# A nanobody against a phosphatidylinositol-4-phosphate 5-kinase

The starting design is a 120-residue nanobody (VHH) that finds no well-defined seat on its target, the phosphatidylinositol-4-phosphate 5-kinase of Allomuricauda eckloniae. All structures and outcomes here are computed, from predicted complexes assessed at the interface, and none is measured.

The target sequence, which may be a single domain of the protein: MIQKQLKHKTAGEYLTFTNAKGSQMHYVGQVKNGKANGFGVAILSTGSRYVGDWKDNQRNGEGSFYWADGEYYTGHYVNDKRSGKGTYHWPNGEKFVGFWKDDERTGEGAFYGKKGDLVASGVWNHDELVVTNKP

The starting nanobody: EVQLVESGGGLVQPGGSLRLSCAASGFTFRMYAMAWFRQAPGKEREFVAESKSFGSTSYGASVVGRFTMSRDDSKNTVYLQMNSLRAEDTAVYYCAARDKVKHDFGGAYWGQGTLVTVSS

Residues are numbered sequentially along each chain, so the nanobody's positions follow no antibody scheme. Each candidate is made from the best design so far, the reference, and compared with it.

## CDR3 and the target's aromatic strands

The first candidate makes two mutations in CDR3, V to I at position 101 and H to R at position 103. It ranks higher than the start and becomes the reference. The nanobody now has a defined pose, with its I101 resting against the target's Y88, W90, F96, W100 and R105, a largely aromatic patch that suits an aliphatic side chain. Binder R103 forms a salt bridge with target D127, although it also lies near the positive charge of target R105. This comparison alone cannot divide the credit between the mutations.

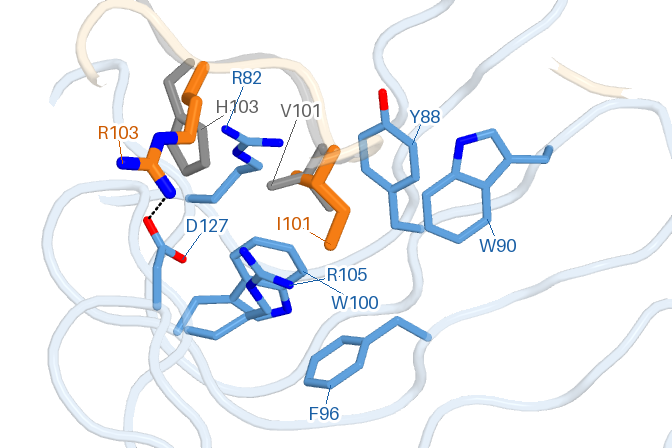
V to I at 101 and H to R at 103, with old side chains in gray, new ones in orange, and target residues including Y88, W90, W100, R105 and D127 in blue. Dashes in these pictures mark polar contacts in a single prediction; the text follows the consensus of the predictions, so the two can differ.

Next, F to M at position 54 in CDR2 comes with K to I at position 102 in CDR3, and the pair is strongly disfavored by the calculation. In the reference, binder F54 lies against target N92, while binder K102 leans on target W67 and forms salt bridges with D69 and E71. The candidate cannot be placed reliably. Taking the charge away from that acidic pair is a plausible cause, but the two mutations are not separated.

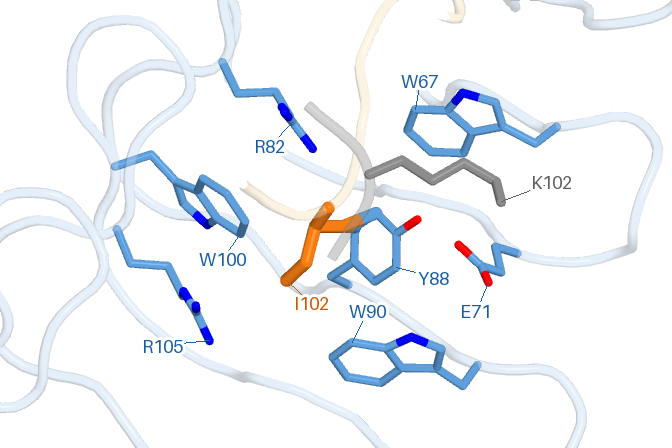
K to I at 102, with target residues including W67, E71, R82 and Y88.

Combining K to Q at position 102 with R to Y at position 103 ranks far lower. Again the model settles on no dependable pose. Neither new side chain is charged, so neither can replace the salt bridges from binder K102 to target D69 and E71, or from binder R103 to target D127. This stretch of CDR3 probably needs positive charge.

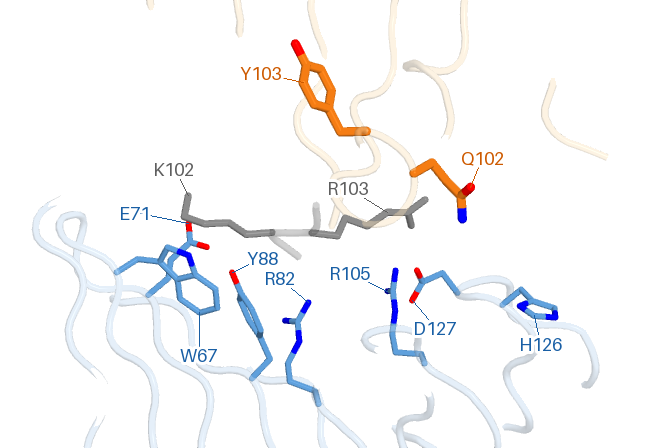
K to Q at 102 and R to Y at 103, laid onto the earlier design's pose, with target W67, E71, R105 and D127 among the residues drawn.

## The CDR1 and CDR2 contacts

In CDR1, T to I at position 28 outperforms the reference in silico by a wide margin and is carried forward. The local contacts do not explain so large a gain: threonine sits against target A120, and isoleucine only grazes V119, A120 and L129, though these nonpolar neighbors suit it.

The more visible change is in CDR3, where the basic residues trade partners. Binder K102 now pairs with target D127, while binder R103 lies on target W67 and reaches D69 and E71. Binder D99 also loses its unfavorable closeness to target D127, and binder I101 gives up its contact with target F96. The gain may come from this better arrangement of charges.

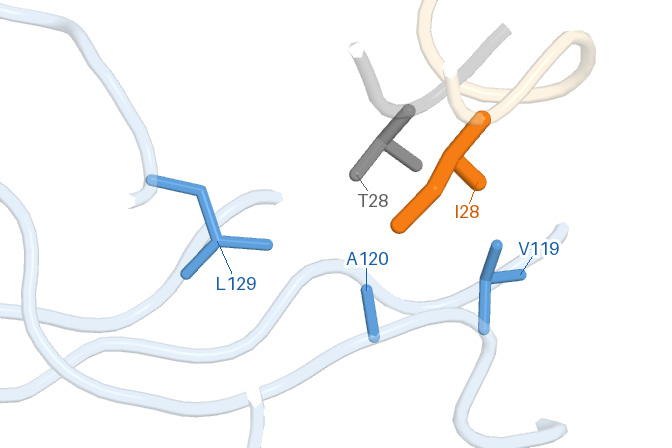
T to I at 28, with target V119, A120 and L129.

The following candidate has K to S at position 52 in CDR2 and I to L at position 101. It ranks about level with the reference and is not kept. The serine loses the lysine's salt bridge to target D69, while binder S53 gains a hydrogen bond to target E71. Leucine holds the same target patch as isoleucine and adds F96. These changes may be individually minor, or they may offset one another.

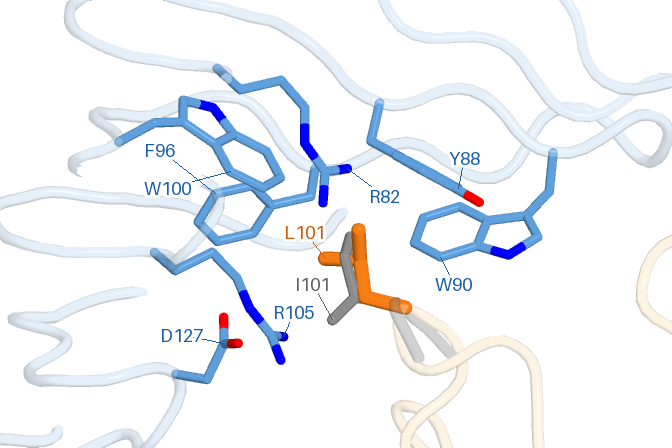
I to L at 101, with target residues including Y88, W90, F96, W100 and R105.

Two adjacent CDR2 mutations, S to N at position 53 and F to Y at position 54, leave predicted binding essentially unchanged. Binder S53 has a backbone hydrogen bond with target N92, which the asparagine merely brushes. Tyrosine keeps the phenylalanine's contacts with target P91 and N92, adds W90, and hydrogen-bonds to E71. The extra contacts bring no net benefit, and the reference stands.

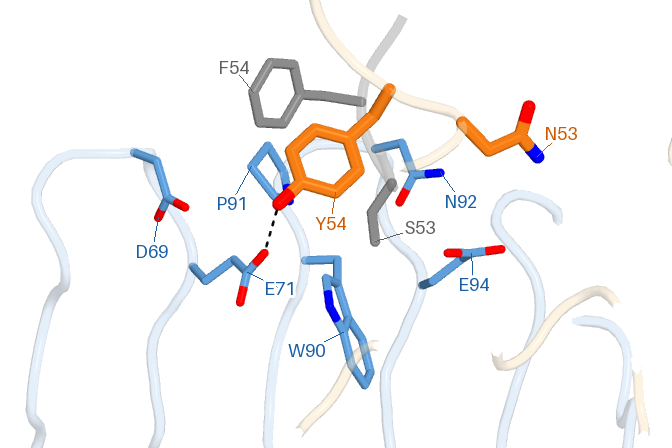
S to N at 53 and F to Y at 54, with target residues including E71, W90, P91 and N92.

## CDR3 from position 99 to 103

On its own, I to L at position 101 is neither favored nor disfavored, so isoleucine stays. Leucine again touches target Y88, W90, W100 and R105 and extends to F96, while binder I28 settles closer to target A120. The aromatic patch appears to accept either branching pattern.

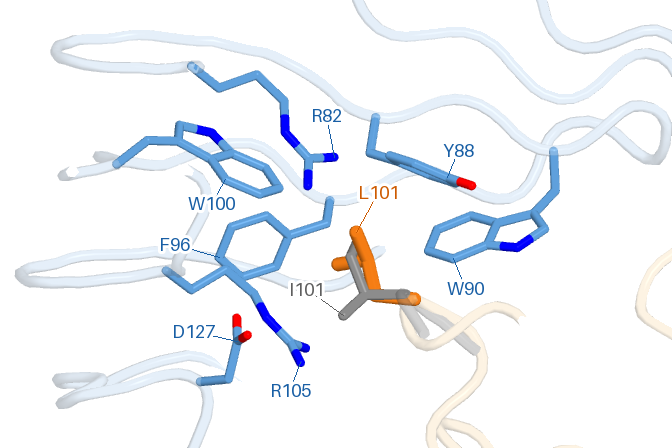
I to L at 101 as a single mutation, with target Y88, W90, F96 and W100 among the residues drawn.

Changing R to M at position 103 gives a candidate predicted to bind more weakly. Arginine lies against target W67 and forms salt bridges with D69 and E71, whereas methionine keeps only a glancing contact with W67. Binder F54 picks up a contact with target E71, which apparently does not compensate. Methionine is also long and flexible, so the missing charge is the likely problem.

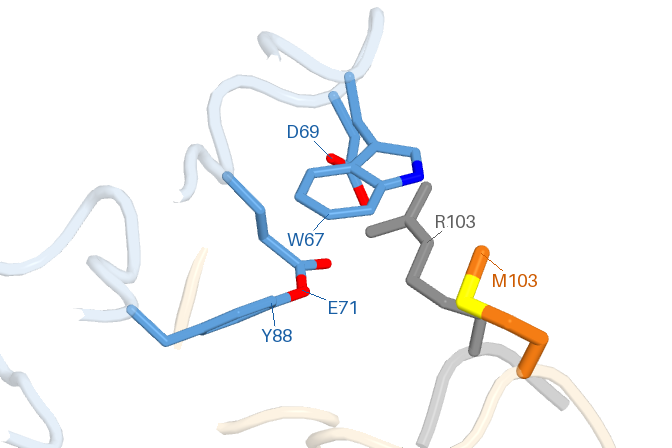
R to M at 103, with target W67, D69, E71 and Y88.

With D to L at position 99 and K to N at position 102, the nanobody underperforms severely in silico. The reference pairs binder D99 with target R105 and binder K102 with target D127. Both replacements are neutral, and the candidate has no clear docking position. Losing these salt bridges probably matters, though the share of each is unknown.

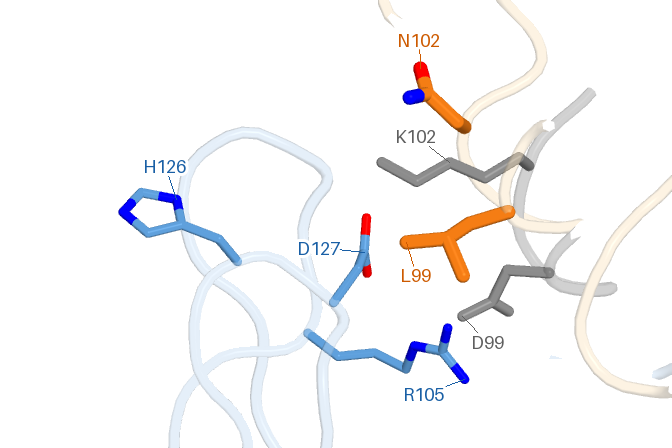
D to L at 99 and K to N at 102, with target R105, H126 and D127.

The single mutation K to L at position 100 ranks far below the reference. Leucine keeps both the backbone hydrogen bond and the packing against target W90, but cannot make the lysine's salt bridge to target E94. The nanobody shifts, and its F54 loses contact with target P91. This suggests that the charge pair helps fix the orientation in a way that packing alone does not.

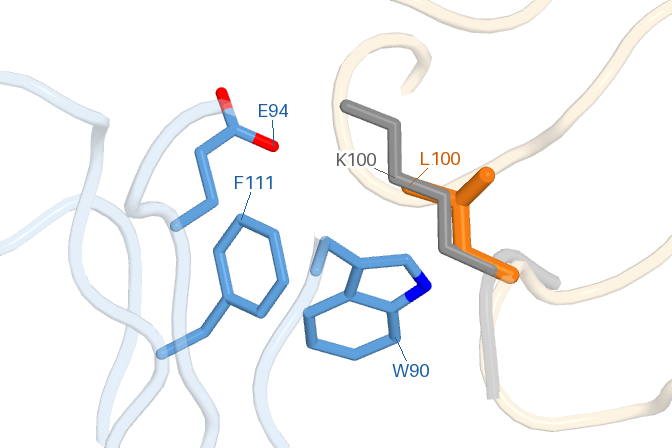
K to L at 100, with target W90, E94 and F111.

I to P at position 101 is heavily disfavored by the calculation. Where isoleucine nestles among target Y88, W90, W100 and R105, the proline candidate yields no trustworthy pose. Proline is nonpolar too, but it restricts the backbone and lacks an amide hydrogen, so it may distort the loop that presents the charged residues on either side.

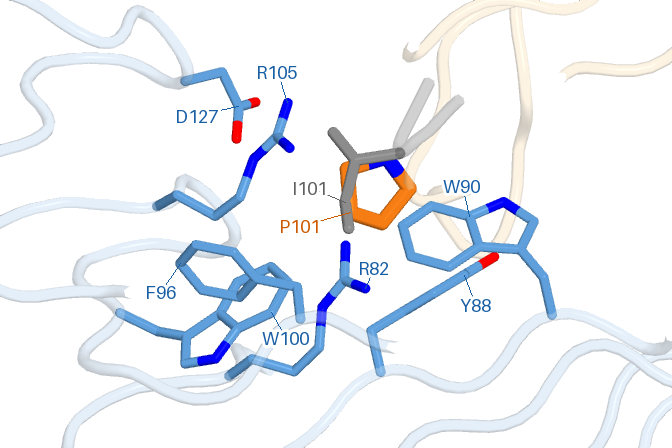
I to P at 101, with target residues including Y88, W90, W100 and R105.

When R to Y at position 103 is made alone, predicted binding is much weaker. Arginine's hold on target W67, D69 and E71 gives way to an uncertain placement of the whole nanobody. Tyrosine, like methionine, lacks the charge. Its greater cost may reflect a rigid, bulky ring in a site that suits a flexible chain.

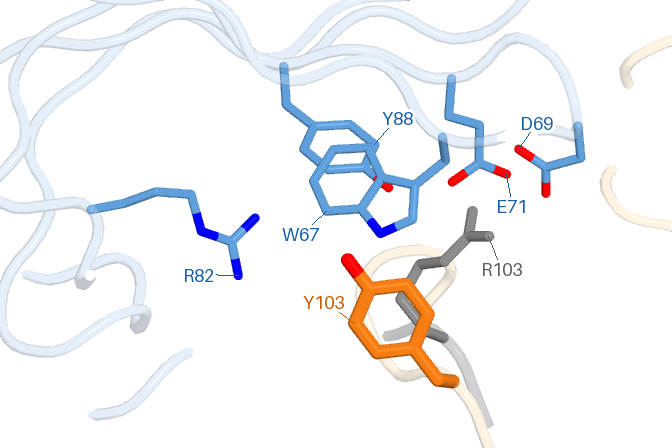
R to Y at 103, with target W67, D69, E71, R82 and Y88.

## The nonpolar patches and their polar edges

Back in CDR1, I to W at position 28 ranks lower. Tryptophan presses against target A120 and T132, where isoleucine only skims V119, A120 and L129, and binder I101 regains target F96. These contacts do not account for the loss, but they show that fuller contact at this position need not improve the design.

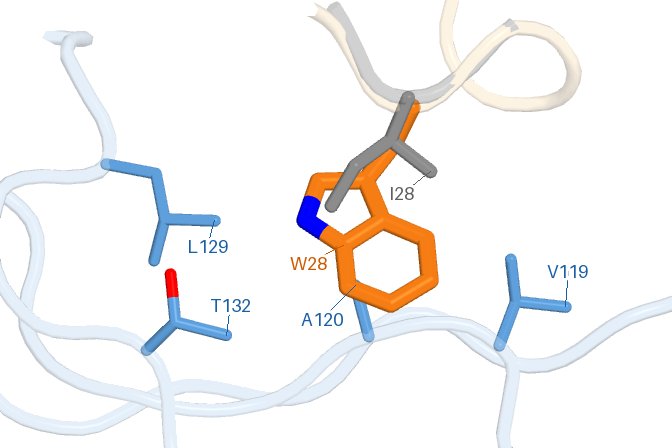
I to W at 28, with target V119, A120, L129 and T132.

I to V at position 101 restores the starting residue and performs on a par with the reference, which is retained. The shorter valine loses target Y88 but still meets W90, W100 and R105. Since valine, isoleucine and leucine all serve here, the first candidate's gain probably owes more to the arginine at binder position 103, although the background has since changed.

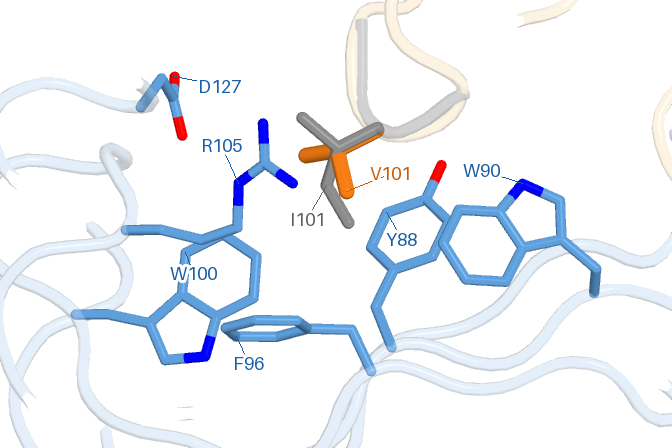
I to V at 101, with target residues including Y88, W90, W100 and R105.

Pairing R to Q at position 30 in CDR1 with S to N at position 53 makes no appreciable difference to the ranking, and neither is kept. Glutamine stays against target V119 but loses the arginine's salt bridge to D117. The asparagine preserves the backbone hydrogen bond with target N92. The D117 salt bridge therefore seems more dispensable than those of CDR3.

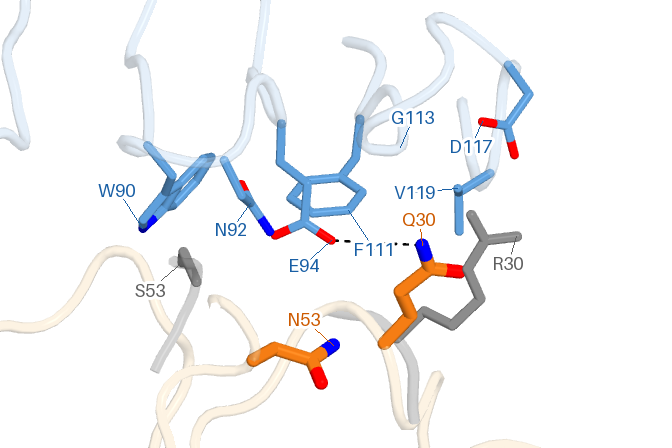
R to Q at 30 and S to N at 53, with target residues including N92, D117 and V119.

A candidate with R to F at position 30 and R to K at position 103 underperforms in silico. Phenylalanine gives up the salt bridge to target D117 and lies against E94, G113 and V119. Lysine keeps the contacts of binder R103 with target W67, D69 and E71 and adds a hydrogen bond to Y88. A nonpolar ring beside the target's charged E94 could be costly, or lysine could be an imperfect substitute for arginine; neither effect is isolated.

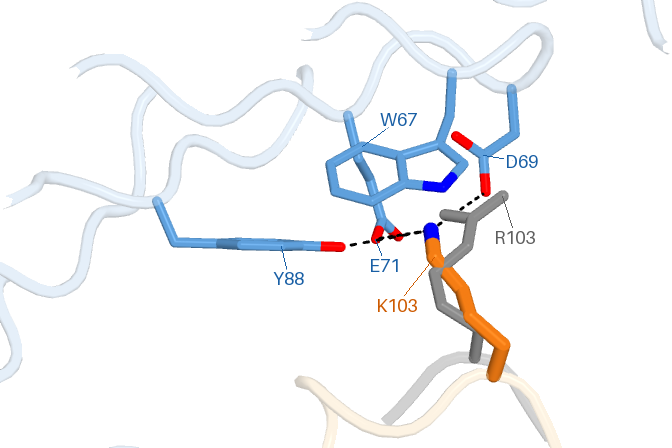
R to K at 103, with target W67, D69, E71 and Y88.

F to M at position 54, this time alone, is predicted to bind more tightly and becomes the reference. Phenylalanine rests on target P91 and N92, whereas the methionine residue makes a backbone hydrogen bond with target K114. Binder R103 also gains a hydrogen bond to target Y88. The flexible side chain may let the loops settle better, since it shows no packing of its own to explain the gain. The result also points to K to I at 102 as the likelier liability in the earlier pairing.

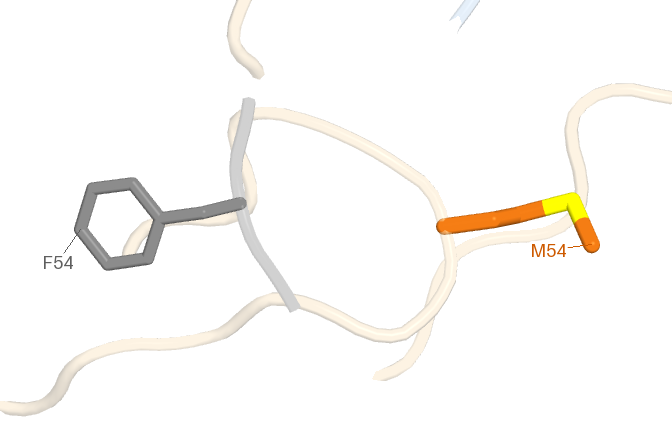
F to M at 54, with the old binder laid onto the new pose and no target residue near enough to be drawn.

## The interface as a whole

That candidate is the best overall, ranking far above the start with a confidently predicted interface. It carries T to I at 28, F to M at 54, V to I at 101 and H to R at 103.

Its sequence: EVQLVESGGGLVQPGGSLRLSCAASGFIFRMYAMAWFRQAPGKEREFVAESKSMGSTSYGASVVGRFTMSRDDSKNTVYLQMNSLRAEDTAVYYCAARDKIKRDFGGAYWGQGTLVTVSS

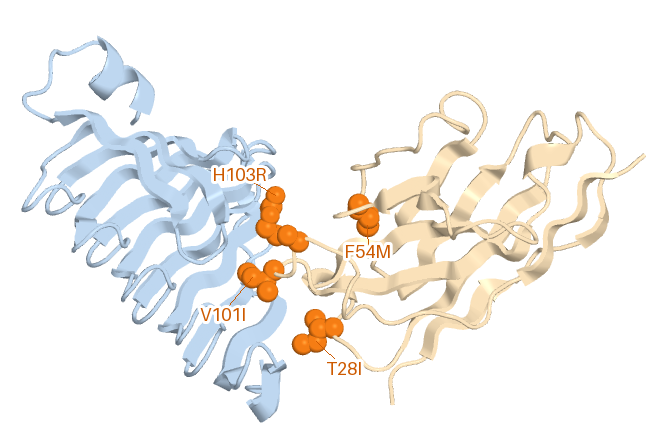
The final complex, with the target in pale blue, the binder in pale orange, and side chains that differ from the start as orange spheres.

The predictions favor a CDR3 that sets one aliphatic residue on the target's aromatic patch and surrounds it with complementary charges. Binder position 101 can be isoleucine, leucine or valine, lying against target W90, W100 and R105. Around it, binder D99 pairs with target R105, binder K100 with target E94, and binder K102 with target D127. Binder position 103 does best with arginine, which rests on target W67 and engages D69, E71 and Y88.

In the other loops, the calculation prefers isoleucine at binder position 28 and methionine at 54, while the unvaried binder M31 sits against target F111 and W124. Binder positions 30, 52 and 53 make polar contacts but appear to tolerate neutral polar replacements, at least in the combinations tried. The predictions argue against stripping the charges from CDR3, especially by leucine at 100 or methionine or tyrosine at 103, and against proline at 101 or tryptophan at 28.